Reworking an antibody against ThiS

A lone phenylalanine sits near the end of the last strand of ThiS, just ahead of a tail of glycines. This thiamine biosynthesis protein from Bacillales was the target for an antibody Fv, and each trial applied changes to the incumbent, the best design so far. Both the structures and the shifts in binding came from a computer model, and neither was measured.

Target: MGKTIDLNGKSYSVVPEVETVQQLLEHLELGNRILIVEKNKEILQKDSYDAPIMDRDQIEIIHFVGGG

Starting antibody: VH: QVQLVQSGAEVKKPGSSVKVSCKASGGSLSKSPISWVRQAPGQGLEWMGWILSVLNEPNYAQKFQGRVIITADESSNTAYMELNSLKSEDTAVYYCAKGLDSESEYYYAKVIEAFAIWGQGTMVTVSS VL: DIVLTQTPLSLPVSLGDQASISCRSSQSLVQSDGDISLHWYLQKPGQSPKLLIYKASNRESGVPDRFSGSGSGTDFTLKISRVEAEDLGVYFCSQDDEDVPTTFGAGTKLELK

Predicted starting complex, target first:
Amino acid sequence: MGKTIDLNGKSYSVVPEVETVQQLLEHLELGNRILIVEKNKEILQKDSYDAPIMDRDQIEIIHFVGGG
Amino acid sequence: QVQLVQSGAEVKKPGSSVKVSCKASGGSLSKSPISWVRQAPGQGLEWMGWILSVLNEPNYAQKFQGRVIITADESSNTAYMELNSLKSEDTAVYYCAKGLDSESEYYYAKVIEAFAIWGQGTMVTVSS
Amino acid sequence: DIVLTQTPLSLPVSLGDQASISCRSSQSLVQSDGDISLHWYLQKPGQSPKLLIYKASNRESGVPDRFSGSGSGTDFTLKISRVEAEDLGVYFCSQDDEDVPTTFGAGTKLELK
């Protein structure tokens, strides 16, 4: 049903159709950006973005602007 | 406060290569992109590219694509810029620089290329 | 690439004058999240550039309040309300729009008459 995560230090209610890190990034319109994603204090490699989002996960997303 | 200290001046012949180092102290480079910017004598600033060391993902300005290699070594907290096939027009001061952290108010952090911290510069002279 | 055009290229002043420097962008610098991707630097002879203003109007820490930045879209201005000797040097604008490489204006030399 609904999940609540810590997203960059803020409580965030995850919509039901978002089940993976990749889907969260797409929902936030970050799918083609240069990013660091940390899930529970571990950096998640791009090939691991299919990892499921669990209730109370701590997720940090950093977007790096510039560079083209 | 982070500080960036660069390697010393170099004199090079046309056709050779140069590798400039940029060592950070007072903070880790792993999540801090390092940009390289050069300035020919009496000229303006020219962005060359950047690297995010934790992802080992360099990005290059199109003008330098194929001639520049930007790398980083997390264990020594040092970034490097190598420029190949040097020409006299590559004579310049080469800077490394670190941009500001800028927070999005919504759901993610943002790092921007407003360079608050600069290395002291490395003069590279290319002459026959 | 986004072209930044600075005017004037040279600005002679007397100490105590107000100075105004323009930077015009070939495209809008308003980002998708509303941030403005235009920044200002001062470079004194023999020194690295120093960041003065970021995101068009925010003063970097330690920058005197006689410096102010304004503008949005394509037209931007840096103002110095009362020029002091330490303000002399070359001023650059820069941009870091989301989808393009970072670029700099050609510079404006602030110098004594």
């Amino acid at each position: 049903m609904g999940k609540t995560i810590d997203l960059n230090g803020k409580s965030y209610s995850v919509v039901p159709e978002v089940e993976t890190v990749q889907q969260l990034l797409e929902h936030l319109e970050l799918g083609n950006r240069i990013l660091i994603v940390e899930k529970n204090k571990e950096i998640l490699q791009k090939d691991s973005y299919d990892a499921p989002i669990m209730d109370r996960d701590q997720i940090e997303i950093i977007h790096f602007v510039g560079g083209g | 406060q982070v500080q960036l200290v660069q390697s010393g001046a170099e004199v090079k012949k046309p056709g050779s290569s140069v590798k400039v180092s940029c060592k950070a102290s007072g903070g880790s480079l792993s999540k801090s992109p390092i940009s390289w910017v050069r300035q020919a004598p009496g000229q303006g600033l020219e962005w060359m590219g950047w690297i995010l060391s934790v992802l080992n993902e360099p990005n290059y300005a199109q003008k330098f694509q194929g001639r520049v290699i930007i790398t980083a070594d997390e264990s020594s907290n040092t970034a490097y810029m190598e420029l190949n096939s040097l020409k006299s027009e590559d004579t310049a001061v080469y800077y490394c620089a670190k941009g500001l952290d800028s927070e999005s108010e919504y759901y993610y952090a943002k790092v921007i290329e407003a360079f608050a911290i600069w290395g002291q510069g490395t003069m590279v002279t290319v002459s026959s | 690439d986004i072209v930044l055009t600075q005017t004037p290229l040279s600005l002679p002043v007397s100490l105590g004058d107000q100075a105004s420097i323009s930077c015009r962008s070939s495209q809008s610098l308003v980002q998708s999240d509303g941030d403005i991707s235009l920044h200002w630097y001062l470079q004194k002879p023999g020194q690295s550039p120093k960041l003065l203003i970021y995101k068009a109007s925010n003063r970097e820490s330690g920058v005197p309040d006689r410096f102010s930045g304004s503008g949005s879209g394509t037209d931007f201005t840096l103002k110095i309300s009362r020029v002091e000797a330490e303000d002399l040097g070359v001023y650059f604008c820069s941009q870091d729009d989301e989808d393009v490489p970072t670029t700099f204006g050609a510079g404006t030399k602030l110098e004594l008459k």

HC and LC mark the antibody's heavy and light chains, each numbered sequentially. In the starting model, HC Ala109 and Val111 of CDR-H3 formed backbone hydrogen bonds along the target's Ile61, His63 and Val65. HC Pro33, Trp50 and Leu52 gathered around the phenylalanine, Phe64, while LC Glu98 and Asp99 formed salt bridges with target Arg33.

Trial 1. Changing HC Tyr106 to Glu and HC Ala109 to Ile gave a variant predicted to associate more readily than the starting design. Ile109 kept the backbone bonds and extended its side-chain contact from target Ile62 to Glu60. Glu106, like the tyrosine, only brushed target Lys10, but offered an opposite charge. Fuller packing or charge attraction may have helped, and both changes were carried forward.

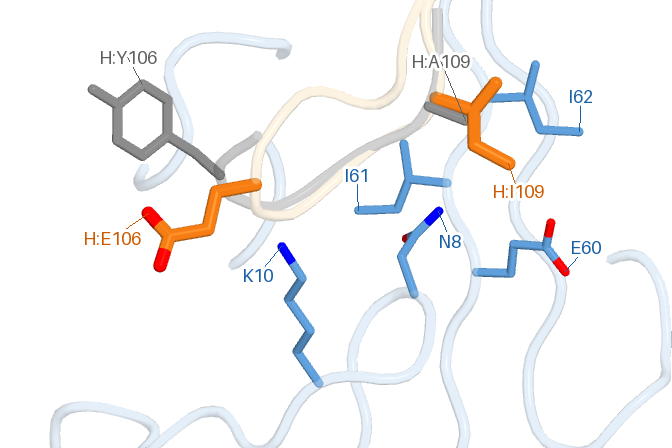
HC Tyr106 to Glu and Ala109 to Ile near target Lys10, Glu60 and Ile62, with old side chains gray, new ones orange and target residues blue. Dashes in these pictures mark polar contacts in a single prediction; the text goes by what most predictions agree on, which may be fewer bonds.

Trial 2. HC Tyr107 to Arg with LC Ser32 to Thr brought a predicted loss in affinity. The tyrosine had rested against target Leu7 and Tyr12, whereas arginine made hydrogen bonds with Asn8 and Leu28, perhaps a poor exchange for nonpolar packing. LC position 32 also lost its faint contact with target Arg33.

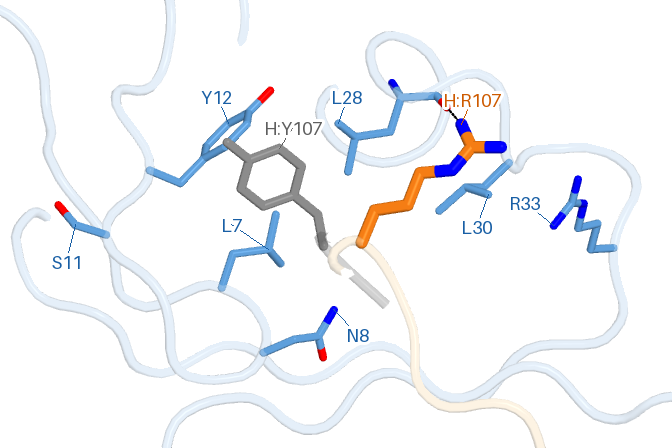
HC Tyr107 to Arg among target Leu7, Asn8, Tyr12 and Leu28.

Trial 3. With LC Asp96 to Asn and LC Glu98 to Asp, computed affinity fell. Asn96 still grazed target Val65 and Gly66, and Asp98 preserved the salt bridge to Arg33. HC Ile112 lost contact with target Val65, but the changed positions themselves offered little explanation.

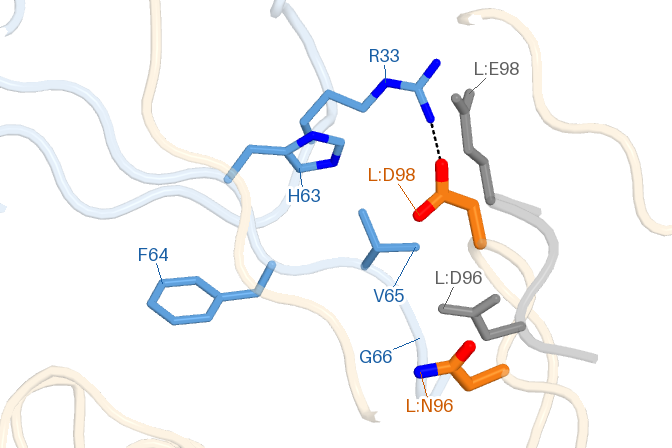
LC Asp96 to Asn and Glu98 to Asp near target Arg33, Val65 and Gly66.

Trial 4. The variant carrying HC Tyr107 to Ala and HC Ile109 to Val was predicted to bind far less readily than the incumbent. Alanine reached target Leu7 but not Tyr12, and valine held the backbone bonds but no longer met Glu60. Trimming both side chains probably left too much surface uncovered.

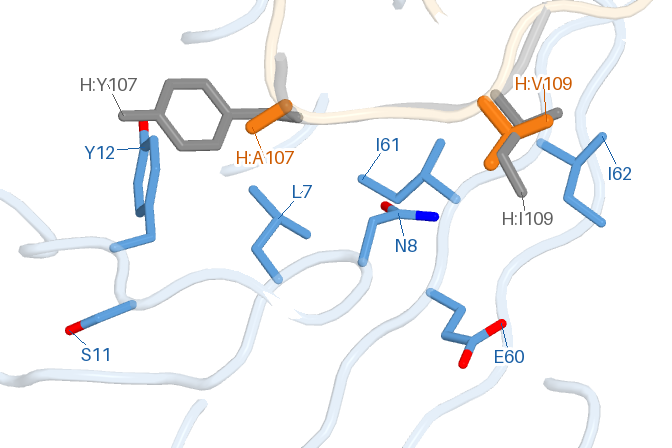
HC Tyr107 to Ala and Ile109 to Val beside target Leu7, Tyr12, Glu60 and Ile62.

Trial 5. Pairing HC Glu113 to Ile with LC Thr102 to Asp produced a large loss in modelled affinity. Both original residues had lightly touched the target's tail, between Val65 and Gly67. The variant could not be placed reliably on the target, so its contacts could not explain the loss.

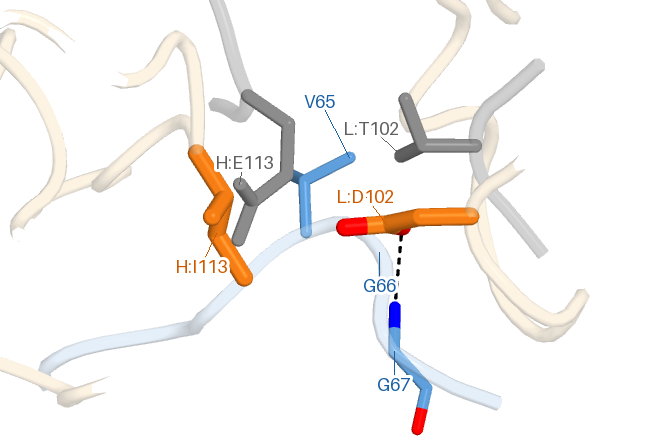
HC Glu113 to Ile and LC Thr102 to Asp by target Val65, Gly66 and Gly67.

Trial 6. With HC Leu52 to Ser and HC Tyr108 to Asn, predicted affinity dropped. Serine kept target Phe64 but lost Ile36, while asparagine kept Leu30 and Ile61 but lost His63. Despite new contacts elsewhere, small polar groups seemed a poor match for these largely hydrophobic patches.

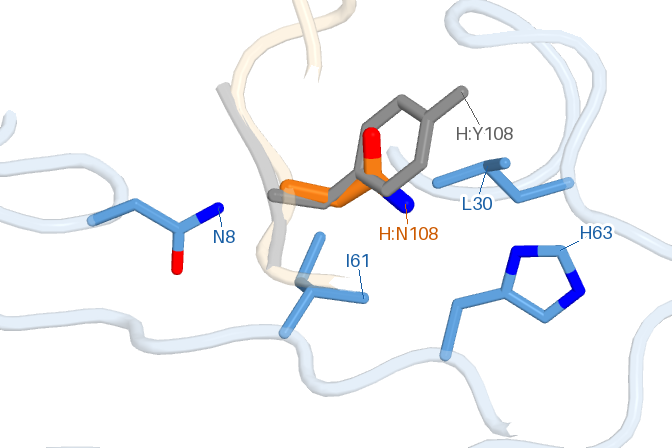
HC Tyr108 to Asn against target Leu30, Ile61 and His63.

Trial 7. Changing HC Asn59 to Gly and HC Glu113 to Ile left the antibody much less inclined to bind in the model. Glycine gave up slight contacts with target Ile34 and Gly67, while isoleucine settled against Val65 and Gly66. Those contacts hardly explained so large a drop, though glycine may have loosened CDR-H2, or the tail's exposed backbone may have preferred a polar neighbor.

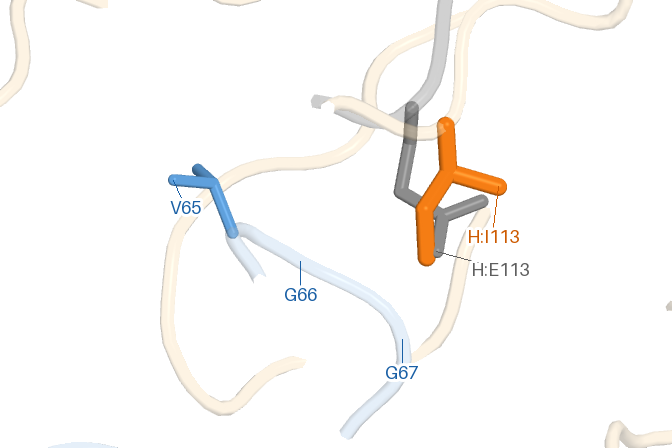
HC Glu113 to Ile alongside target Val65, Gly66 and Gly67.

Trial 8. HC Pro33 to Leu with HC Leu52 to Ile yielded a predicted gain in affinity. Both positions still pressed on target Phe64, although Ile52 let go of Ile36 and HC Trp50 lost its Phe64 contact. Elsewhere, HC Lys31 met target Ile62 and HC Glu106 leaned on Lys10. The reshaped hydrophobic cluster may have seated the target better, and this pair joined the incumbent.

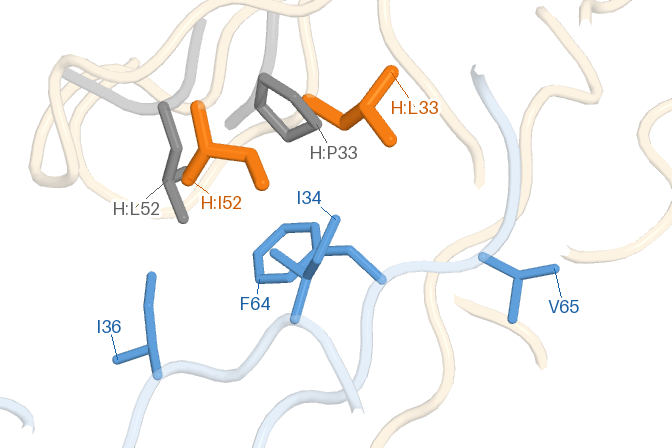
HC Pro33 to Leu and Leu52 to Ile around target Ile36 and Phe64.

Trial 9. With HC Tyr107 to Ile and HC Ile109 to Val, modelled affinity declined. Ile107 retained target Leu7 and Tyr12 and added Leu28, while Val109 kept the backbone bonds and Ile62. HC Glu106, however, slipped off target Lys10. Reaching an extra neighbor may not have made up for losing a broad aromatic face.

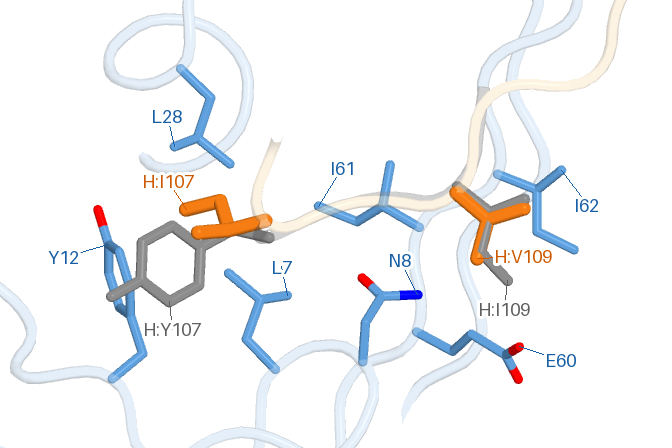
HC Tyr107 to Ile and Ile109 to Val with target Leu7, Tyr12, Leu28 and Ile62.

Trial 10. The variant with HC Lys110 to Asn and LC Asp96 to Tyr was expected to associate less readily. Asn110 traded lysine's packing against target Val65 for a hydrogen bond to His63. Tyr96 covered Val65 and Gly66, where aspartate had only skimmed Val65, and HC Glu113 gained a backbone bond to that valine. The contacts left this loss unexplained.

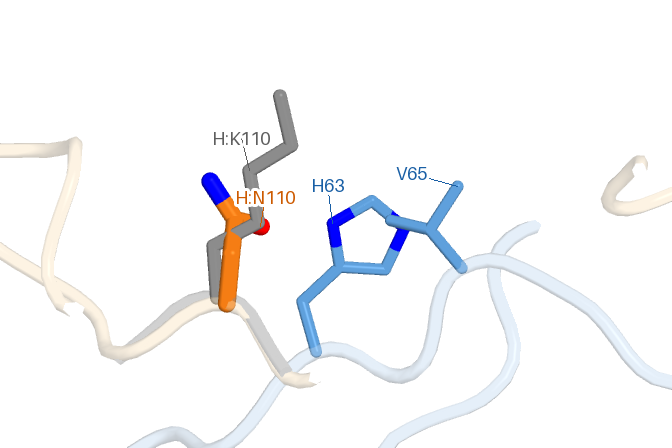
HC Lys110 to Asn near target His63 and Val65.

Trial 11. HC Tyr107 to Val with LC Glu98 to Asp registered a computed loss in affinity. Valine kept target Leu7 and Tyr12 and added Leu28, but HC Glu106 again lost its packing against Lys10. Asp98 lay against target Val65 instead of pairing with Arg33. Either the missing ring or the missing salt bridge could have been responsible.

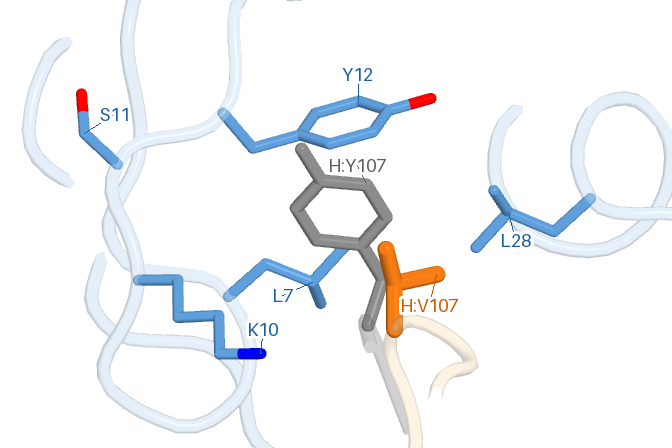
HC Tyr107 to Val among target Leu7, Tyr12 and Leu28.

Trial 12. With HC Glu113 to Gln and LC Glu98 to Asp, predicted affinity rose. Gln113 hydrogen-bonded to the target backbone at Val65, where glutamate had bonded at Gly67. Asp98 kept the Arg33 salt bridge, nestled against Val65, and added hydrogen bonds to His63 and the Gly66 backbone. LC Asp97 also gained a backbone bond to target Gly67. Since Asp98 had appeared in losing pairs, its value may have depended on glutamine removing a negative charge near the tail. Both changes were kept.

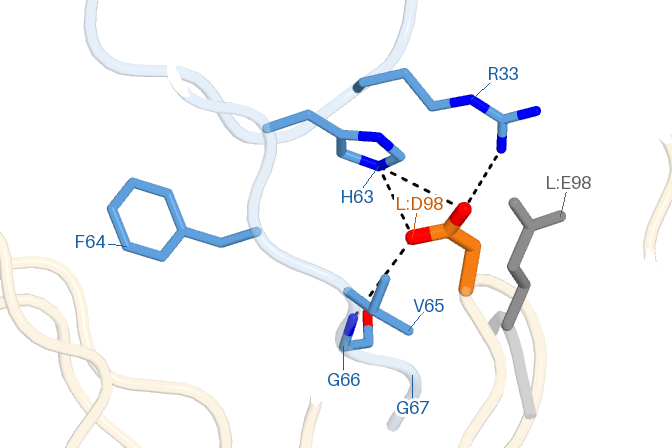
LC Glu98 to Asp with target Arg33, His63, Val65 and Gly66.

Trial 13. Changing HC Tyr108 to Gly and HC Val111 to Thr gave a variant predicted to bind far less readily than the new incumbent. Threonine preserved valine's backbone bonds and contact with target Phe64. Glycine abandoned Leu30, Ile61 and His63, and HC Glu106 lost a salt bridge with target Lys10. The absent ring was the likelier cause.

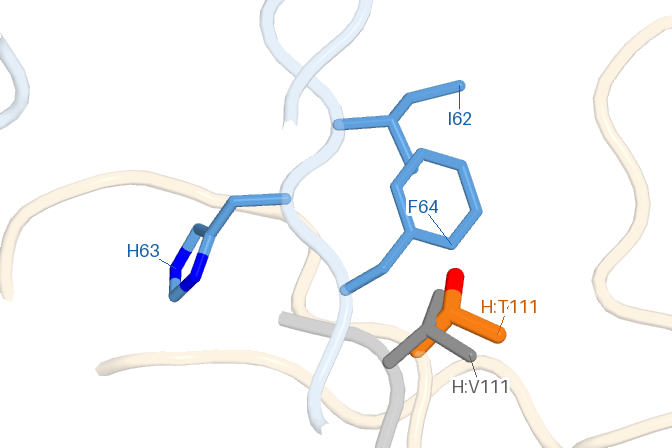
HC Val111 to Thr beside target Ile62, His63 and Phe64.

Trial 14. HC Tyr108 to Gly with LC Thr102 to Tyr showed a steep loss in computed affinity. LC position 102 had no stable target contact before or after, while glycine again gave up the packing across Leu30, Ile61 and His63. That strengthened the case for Tyr108 as an anchor.

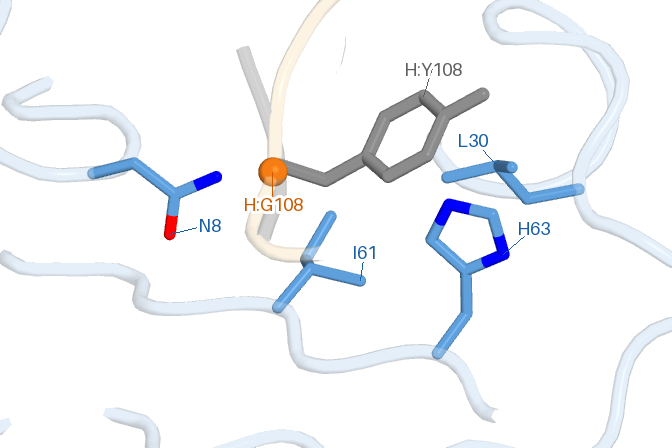
HC Tyr108 to Gly near target Asn8, Leu30, Ile61 and His63.

Trial 15. With HC Tyr107 to Leu and HC Tyr108 to Gly, predicted affinity fell sharply. Position 107 left target Leu7 and Tyr12 for Leu30 and His63, part of the patch Tyr108 had occupied. One leucine apparently could not do the work of two rings.

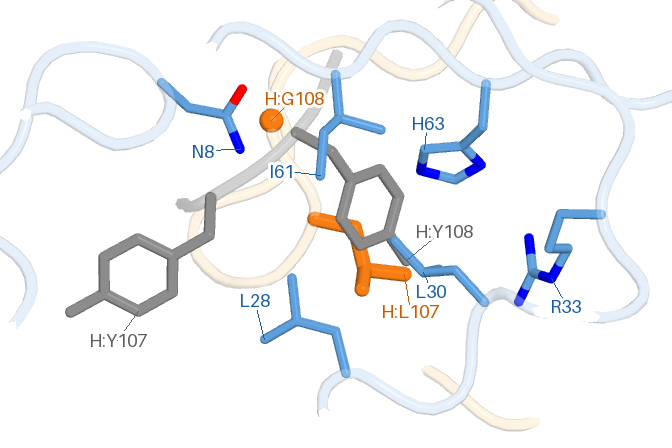
HC Tyr107 to Leu and Tyr108 to Gly near target Leu30, Ile61 and His63, with the old binder overlaid on the new pose.

Trial 16. The variant carrying HC Ile52 to Leu and HC Ile112 to Val was modelled as associating less readily. Leu52 regained target Ile36, but HC Leu55 lost that contact and HC Trp50 came away from Phe64. The shorter Val112 only grazed target Val65, which isoleucine had rested against. Looser packing in either place may have been the cost.

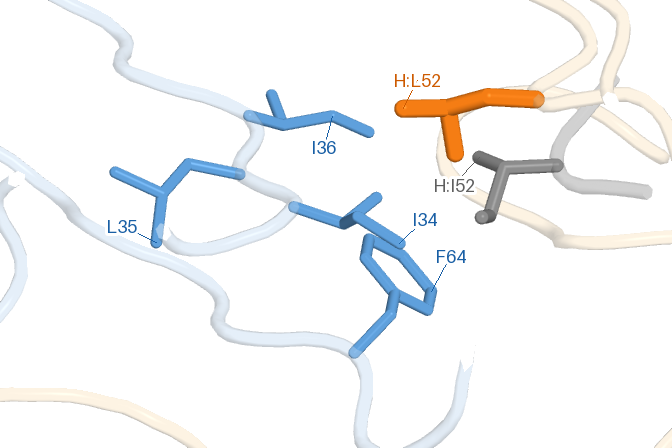
HC Ile52 to Leu beside target Ile36 and Phe64.

The best design emerged from trial 12 and included the changes from trials 1 and 8. It had a confidently modelled interface and was predicted to bind far better than the start.

Final antibody: VH: QVQLVQSGAEVKKPGSSVKVSCKASGGSLSKSLISWVRQAPGQGLEWMGWIISVLNEPNYAQKFQGRVIITADESSNTAYMELNSLKSEDTAVYYCAKGLDSESEEYYIKVIQAFAIWGQGTMVTVSS VL: DIVLTQTPLSLPVSLGDQASISCRSSQSLVQSDGDISLHWYLQKPGQSPKLLIYKASNRESGVPDRFSGSGSGTDFTLKISRVEAEDLGVYFCSQDDDDVPTTFGAGTKLELK

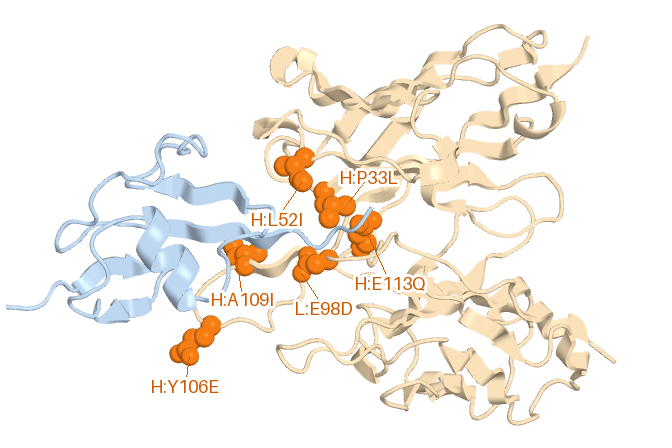
The final complex, with the target pale blue, the antibody pale orange and side chains that differ from the start as orange spheres.

The predictions favored a binder that paired its backbone with the target's last strand through HC positions 109 and 111, then covered the surfaces on either side. That meant tyrosines at HC 107 and 108, the first against target Leu7 and Tyr12 and the second against Leu30, Ile61 and His63. It also meant hydrophobic HC Leu33, Trp50 and Ile52 around Phe64, with isoleucines at HC 109 and 112 against Ile62 and Val65.

Polar partners completed the preferred interface: HC Lys31 for target Glu38, HC Glu106 for Lys10, LC Asp98 for Arg33, and HC Gln113 for the tail's backbone. Because changes came in pairs, individual preferences remained inferences. The clearest things to avoid in the model were shrinking or replacing either tyrosine, especially with glycine at HC 108, and putting isoleucine beside the tail at HC 113.